Client: The target is a DUF1214 domain-containing protein from the Terrabacteria group, possibly a single domain of it: MGALLGIYGNSDAEAFYASQQTGPDGQVLDGRRQWVLRFPAGQLPPVSEFWSITMYNLPQRLLVANPINRYSIGDRTQGLKLGADGSLEIYLQHDNPGPAKASNWLPAPAGPFFFVGRLYGPGPSALSGQWQLPALQEHP

The starting binder is a nanobody, numbered sequentially along its chain: QVQLQESGGGLVQAGGSLRLSCAASGNTRHILDVGWYRQAPGKEREFVAGIILIITSYADSVKGRFTISRDNAKNTVYLQMNSLKPEDTAVYYCAAQDDLTKETYWGQGTQVTVSS

Backbone model:
């Protein structure tokens, strides 16, 4: 639980944060492998303002220089594509995942990484834990 | 708008331990990234350890000996330094970044001196 819950009933903006450093089997997330963050249909981050995913390298925890100058991806990213079923897949990997997937690519380093999810104006389901950031899965 | 106060530095013999504290005050609501840096005489400031949310990271030279942790109730980040070596002698600084404004705040530093 790395997220700070905001103040109910106040006019101040609240933010919800989540992160992952390991895969589902406890393995190191390494950008030389191919990872997907998949939001099933209807399970996009619940926000009133915006959400984003930011890539960081390890051990330095710095933003990662990359060929498309993309450091974050989220609901304000132009050209982001949904699947036909309404799902959203974001590809976290060093190598370009190919032209069909490139719009949804968040470049990773050629080495260990983690990412931080940010929800600004988080909805009640995020605050309650009913909605959770999906675990990264390695994809073929 | 954020003030950082380091404490816990001092003189210690090689092989000993110290715990540094970085207490934050002010508008800390969106401080996610806190790190420890050090600067020895005649050298550039170098990264030691950092924490973003719960994700920790360490410079190779301190892995296995230093541990960074956070106590959110006290708005304090700690650096537990074990198995200290003379090479760890430096002024240690904490730095924190506000995630919304991207402003970075630095403490004044605390001296750590490791004698042989």
């Amino acid at each position: 639980m790395g997220a700070l819950l905001g103040i109910y009933g106040n006019s101040d903006a609240e933010a919800f944060y989540a992160s992952q450093q390991t895969g589902p089997d406890g393995q190191v997330l390494d950008g030389r492998r191919q990872w997907v963050l998949r939001f099933p249909a209807g399970q996009l981050p619940p926000v009133s303002e915006f959400w984003s995913i930011t890539m960081y390298n390890l051990p330095q925890r710095l933003l990662v220089a990359n060929p498309i100058n993309r450091y974050s991806i989220g609901d304000r990213t132009q050209g982001l594509k949904l699947g036909a079923d309404g799902s959203l897949e974001i590809y976290l990997q060093h190598d370009n995942p190919g032209p069909a997937k490139a719009s949804n690519w968040l470049p990773a380093p050629a080495g260990p990484f983690f990412f931080v999810g940010r929800l600004y104006g988080p909805g009640p389901s995020a605050l309650s834990g009913q909605w959770q950031l999906p675990a990264l899965q390695e994809h073929p | 708008q954020v003030q950082l106060q380091e404490s816990g530095g001092g003189l210690v013999q090689a092989g000993g331990s110290l715990r540094l504290s970085c207490a934050a005050s002010g508008n800390t609501r969106h401080i996610l990234d806190v790190g420890w840096y050090r600067q020895a005489p005649g050298k550039e400031r170098e990264f030691v350890a950092g924490i973003i949310l719960i994700i920790t990271s360490y410079a190779d030279s301190v892995k296995g000996r230093f541990t960074i942790s956070r106590d959110n109730a006290k708005n304090t980040v700690y650096l537990q330094m074990n198995s200290l070596k003379p090479e760890d002698t430096a002024v240690y600084y904490c730095a924190a970044q506000d995630d919304l404004t991207k402003e970075t705040y630095w403490g004044q530093g605390t001296q750590v001196t490791v004698s042989s």

Where do they meet?

Consultant: The site combines target strands carrying Y17, Y56, F114, V116, R118 and Y120 with loops that include I7, Y8, N10, D12, E14, P59 and R61. Every structure and binding effect discussed here is computed, not measured.

Client: What do H30->R and L32->I do in CDR1?

Consultant: The variant comes out ahead in the prediction and becomes the parent sequence. H30 hydrogen-bonds to target Y17, whereas arginine forms a salt bridge with target E14 and rests against Y120. Residue 32 stays against target Y17, and binder I31 gains a backbone hydrogen bond with target I7.

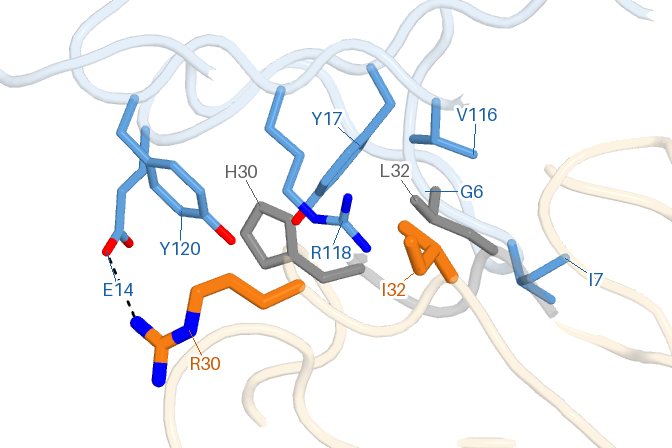
L32->I and H30->R near target E14, Y17 and Y120, with old side chains gray, new ones orange and target residues blue. Here and below, any dashes link polar atoms that lie close in one sampled model; the text goes by what most predictions agree on, which may be fewer bonds.

Client: And I54->S in CDR2 with L100->R in CDR3?

Consultant: They are predicted to stabilize the complex, and both are kept. Residue 54 only grazes target S19 either way. Arginine turns a marginal contact at 100 into a salt bridge with target E49 and packing against Y120, the likelier source of the gain. Binder D33 loses its salt bridge to target R61.

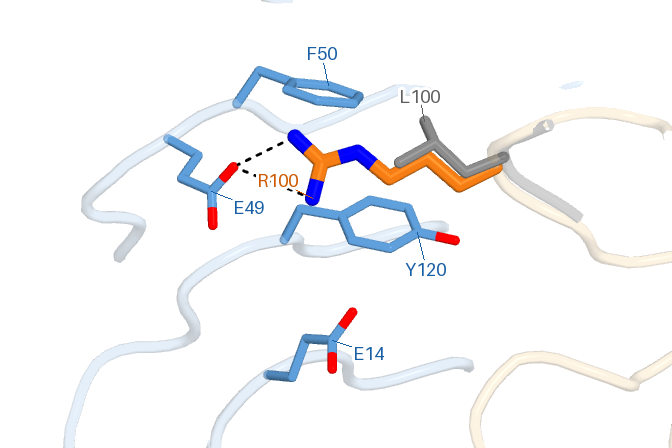
L100->R beside target E49, F50 and Y120.

Client: What about R30->H with R100->L?

Consultant: This is expected to be a much weaker binder, so the parent sequence stays. The salt bridges to target E14 and E49 go, although histidine hydrogen-bonds to target E14 and Y17, and leucine still meets Y120.

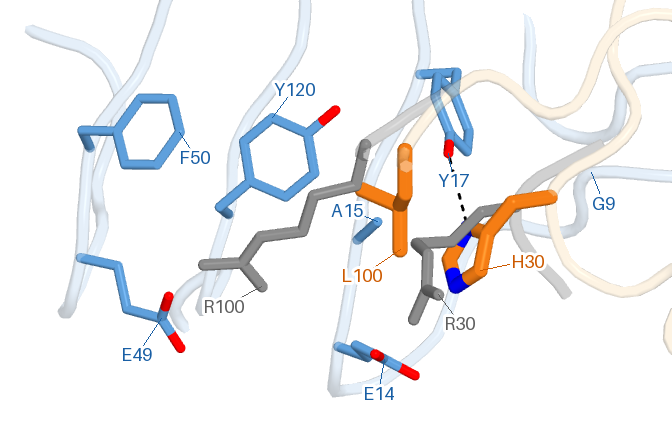
R30->H and R100->L among target E14, Y17, E49 and Y120.

Client: And R30->H alone?

Consultant: It comes out behind in the prediction and is dropped. Histidine contacts target Y17 and Y120 but lacks the E14 salt bridge. The setback is smaller than with R100->L included, suggesting that R100 contributes in its own right.

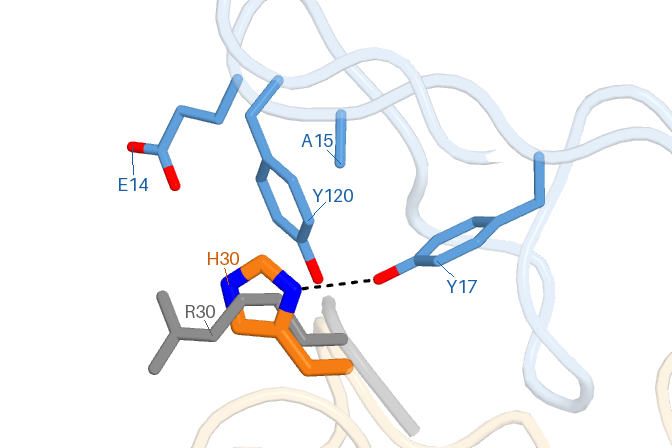
R30->H near target E14, Y17 and Y120.

Client: How does T28->N fare in CDR1?

Consultant: It is expected to hurt, so threonine stays. Both side chains lie against target Y8, but only threonine hydrogen-bonds to target N10. Asparagine is also polar, so the difference may be geometric.

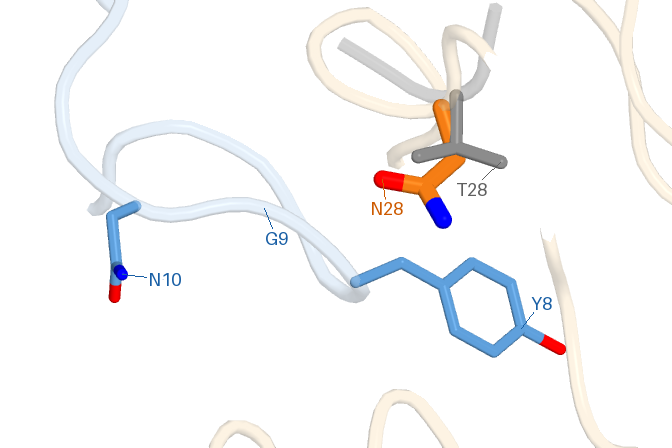
T28->N beside target Y8 and N10.

Client: What about R30->S with T56->I in CDR2?

Consultant: This variant is expected to be a stronger binder and becomes the parent sequence. Neither new side chain touches the target consistently, so the bridge from 30 to target E14 appears dispensable. Elsewhere, binder D33 regains target R61, framework Y37 hydrogen-bonds to that arginine, and framework F47 settles against target P59. The benefit may be indirect and cannot be assigned to either mutation.

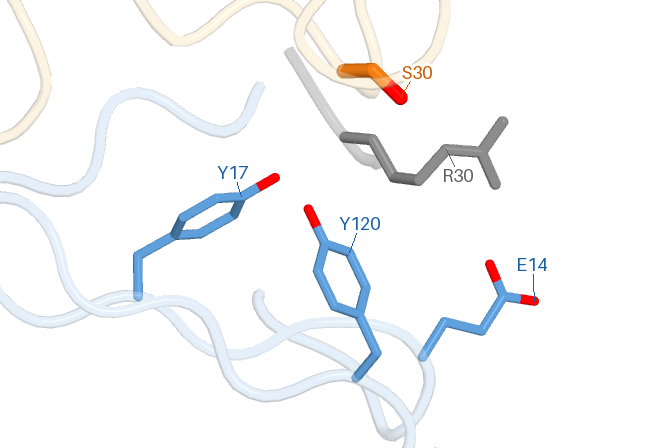
R30->S near target E14, Y17 and Y120.

Client: And I51->L in CDR2 with K102->R in CDR3?

Consultant: They are predicted to destabilize the complex considerably and are discarded. Residue 51 only brushes the target in either form, and arginine at 102 no longer sits near the like charge of target R118. Binder F47 loses target P59 and Q60, but the contacts do little to explain so large a setback.

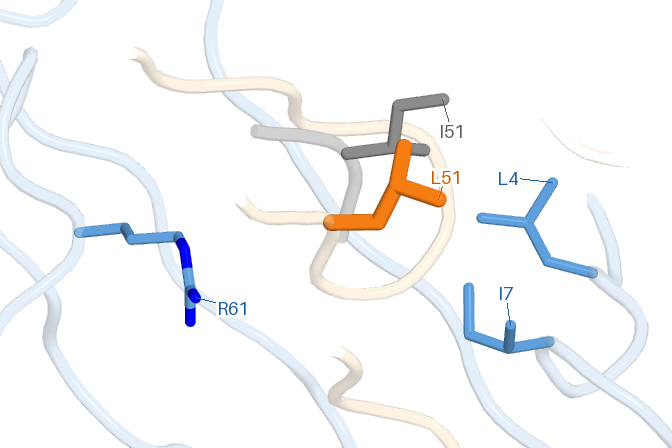
I51->L near target L4, I7 and R61.

Client: What happens with R29->M in CDR1 and L53->H in CDR2?

Consultant: The variant falls far behind in the prediction, with no reliable binding arrangement, and is dropped. In the parent sequence, R29 pairs with target D12 and L53 nestles against target Y17 and V116. Methionine removes the charge and histidine brings polarity to a hydrophobic patch; either could be responsible.

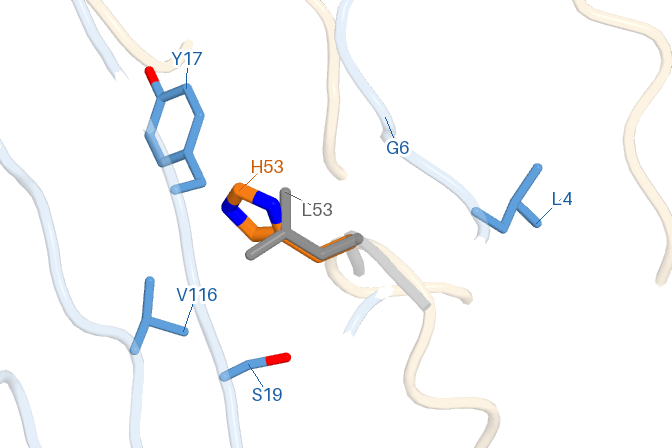
L53->H near target Y17 and V116, with the variant laid onto the parent sequence's pose.

Client: And T28->S?

Consultant: It is expected to hurt badly, and threonine stays. No dependable pose emerges. Serine keeps the hydroxyl but lacks the methyl group, which may help T28 fit against target Y8 or hold CDR1 in shape.

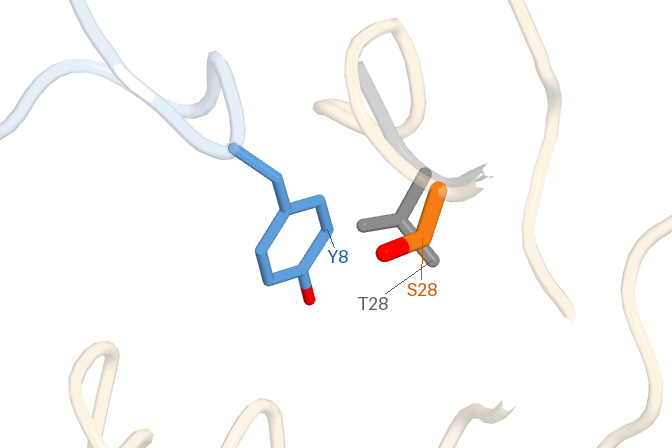
T28->S beside target Y8, with the variant laid onto the parent sequence's pose.

Client: What about G50->S and S54->H, both in CDR2?

Consultant: The prediction puts them far behind, so neither is kept. Both positions have little target contact before or after, yet the nanobody shifts. Binder D33 and Y37 lose target R61, and I32 moves from target Y17 to R118. The added bulk may disturb how CDR2 sits.

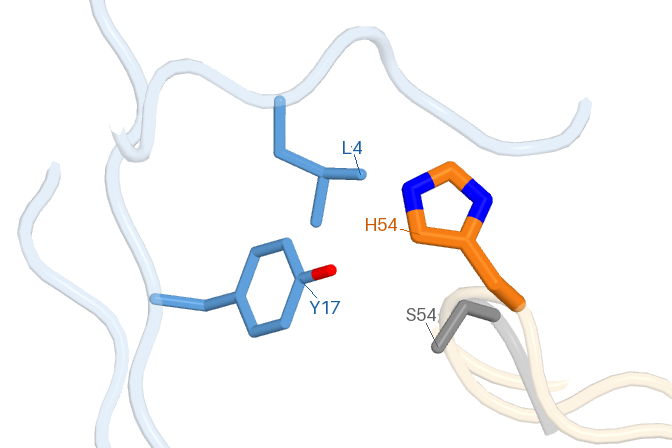
S54->H near target L4 and Y17, with the old binder laid onto the new pose.

Client: How does I52->F do in CDR2?

Consultant: It is predicted to stabilize the complex and joins the parent sequence. Isoleucine reaches only target F114, whereas phenylalanine also meets Y56, R61 and V116. The broad ring probably fills this largely hydrophobic patch better. In CDR1, T28 gains a backbone hydrogen bond to target N10, and R29 leans against target D12.

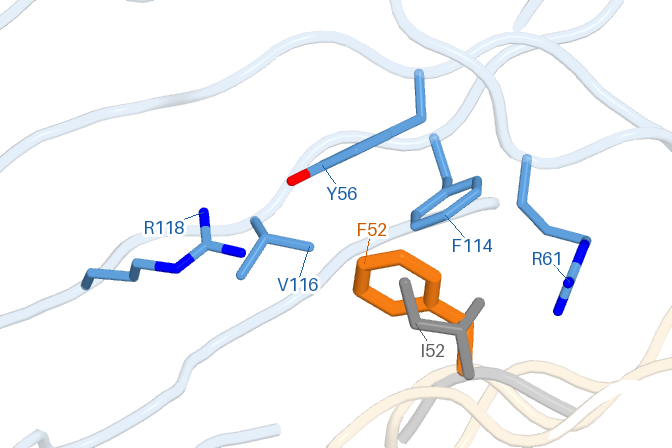
I52->F among target Y56, R61, F114 and V116.

Client: And I31->V with F52->V?

Consultant: A weaker binder is expected, so the parent sequence stands. Valine at 52 keeps target R61 and F114 but loses Y56 and V116. At 31, the packing against target I7 and Y8 fades and the backbone bond to I7 disappears. Both smaller side chains plausibly fit more loosely.

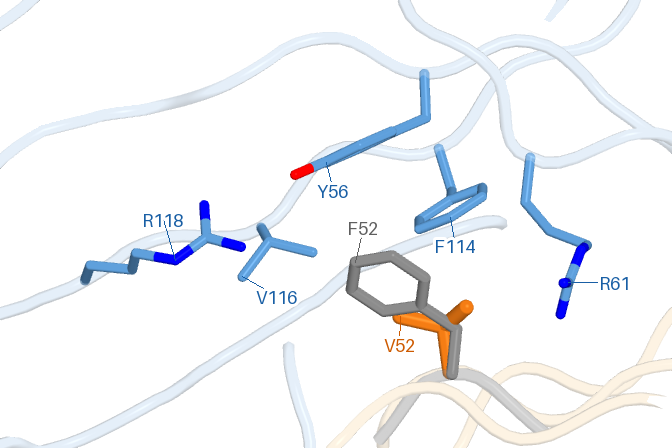
F52->V among target Y56, R61, F114 and V116.

Client: What about T28->N with V34->D in CDR1?

Consultant: They come out about level in the prediction and are not adopted. The pose shifts: residue 28 loses target Y8 and N10, and residue 34 leaves target I7 and Y8 to graze R61. Binder L53 picks up target L4, but the contacts do not explain why those losses cost so little.

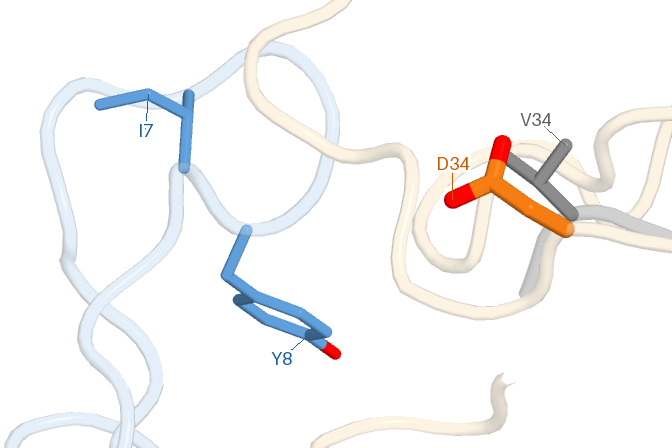
V34->D beside target I7 and Y8.

Client: And V34->P with F52->Y?

Consultant: They are predicted to destabilize the complex severely, leaving no trustworthy pose, and are discarded. Proline could distort the backbone where V34 meets target I7 and Y8. Tyrosine adds a hydroxyl that may not fit among target Y56, F114 and V116. The effects cannot be separated.

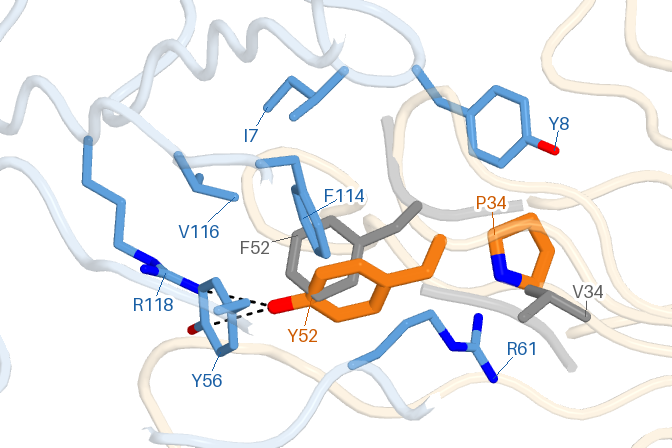
F52->Y and V34->P near target I7, Y8, Y56 and F114.

Client: What does I32->L with F52->I give?

Consultant: A much weaker binder is expected, so neither is kept. Leucine still touches target Y17, but residue 52 retreats to target F114 alone, and binder A24 and T28 lose target Y8. Losing the ring probably accounts for part of the setback.

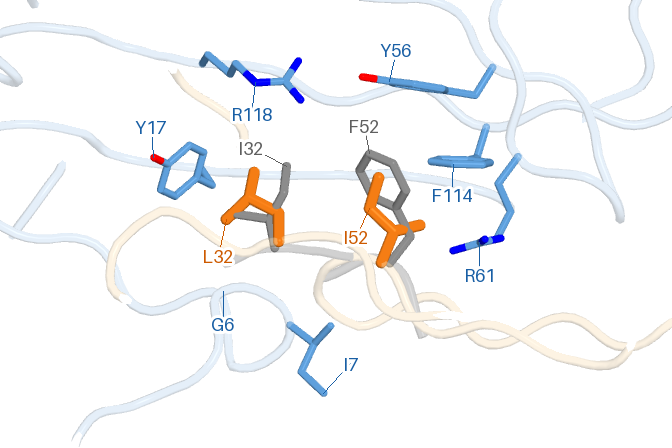
F52->I and I32->L near target Y17, Y56, R61 and F114.

Client: And D33->E in CDR1 with F52->I?

Consultant: This variant lands far behind in the prediction and is dropped, with no credible pose. Besides the loss of the ring, the longer glutamate may be poorly placed to take over D33's salt bridge with target R61, though that change is not isolated.

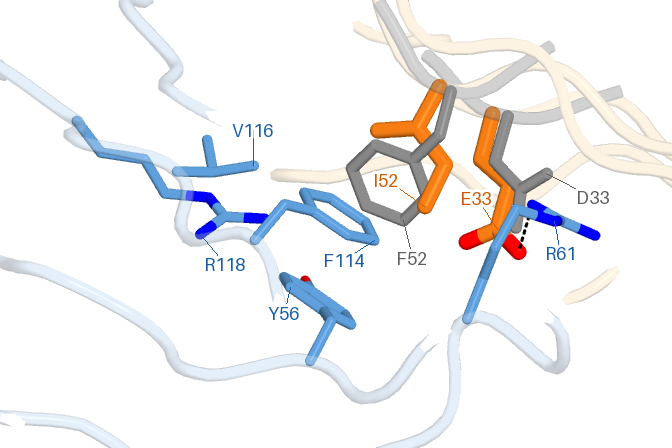
F52->I and D33->E near target Y56, R61 and F114.

Client: What about F52->R?

Consultant: It is expected to hurt greatly, so phenylalanine stays. Arginine touches target Y56 and F114 but loses R61 and V116, and binder T28 loses its hydrogen bonds to target N10. A positive charge probably suits poorly a hydrophobic patch flanked by target R61 and R118.

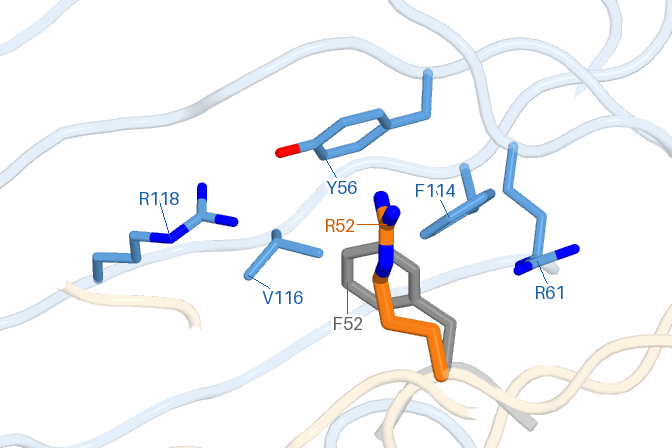
F52->R among target Y56, R61, F114, V116 and R118.

Client: Which design is best overall?

Consultant: The one carrying H30->S, L32->I, I52->F, I54->S, T56->I and L100->R relative to the start. It is expected to be a much stronger binder, with a confidently predicted interface: QVQLQESGGGLVQAGGSLRLSCAASGNTRSIIDVGWYRQAPGKEREFVAGIFLSIISYADSVKGRFTISRDNAKNTVYLQMNSLKPEDTAVYYCAAQDDRTKETYWGQGTQVTVSS

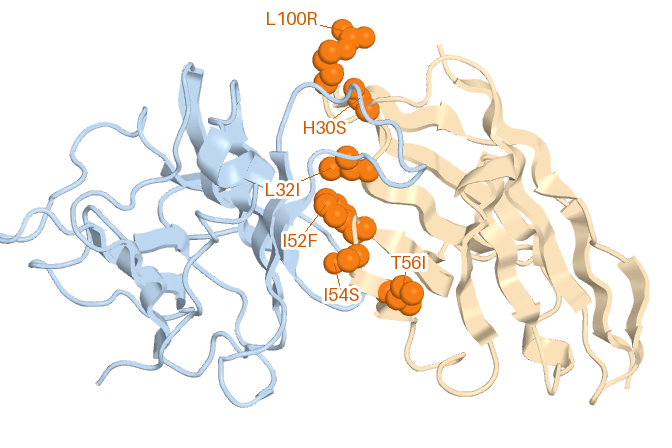
The whole final complex, with the target pale blue, the binder pale orange and side chains that differ from the start as orange spheres.

Client: So what does this target want from a binder?

Consultant: The predictions favor phenylalanine at binder 52 against target Y56, R61, F114 and V116, with hydrophobic I32 and L53 covering target Y17. Target I7 and Y8 sit against binder I31, V34 and nearby framework residues, while threonine at 28 fits Y8 and hydrogen-bonds to N10.

Around these, the favored design pairs binder R29 with target D12, D33 with target R61 and D99 with target R118. Arginine is preferred to leucine at 100, although it ends up against target E14 without the E49 salt bridge. Position 30 needs no direct contact.

The predictions disfavor isoleucine or arginine at 52 and serine or asparagine alone at 28. Valine or tyrosine at 52, histidine at 53, proline at 34 and added bulk at 50 and 54 also warrant caution, though each is seen only alongside another mutation.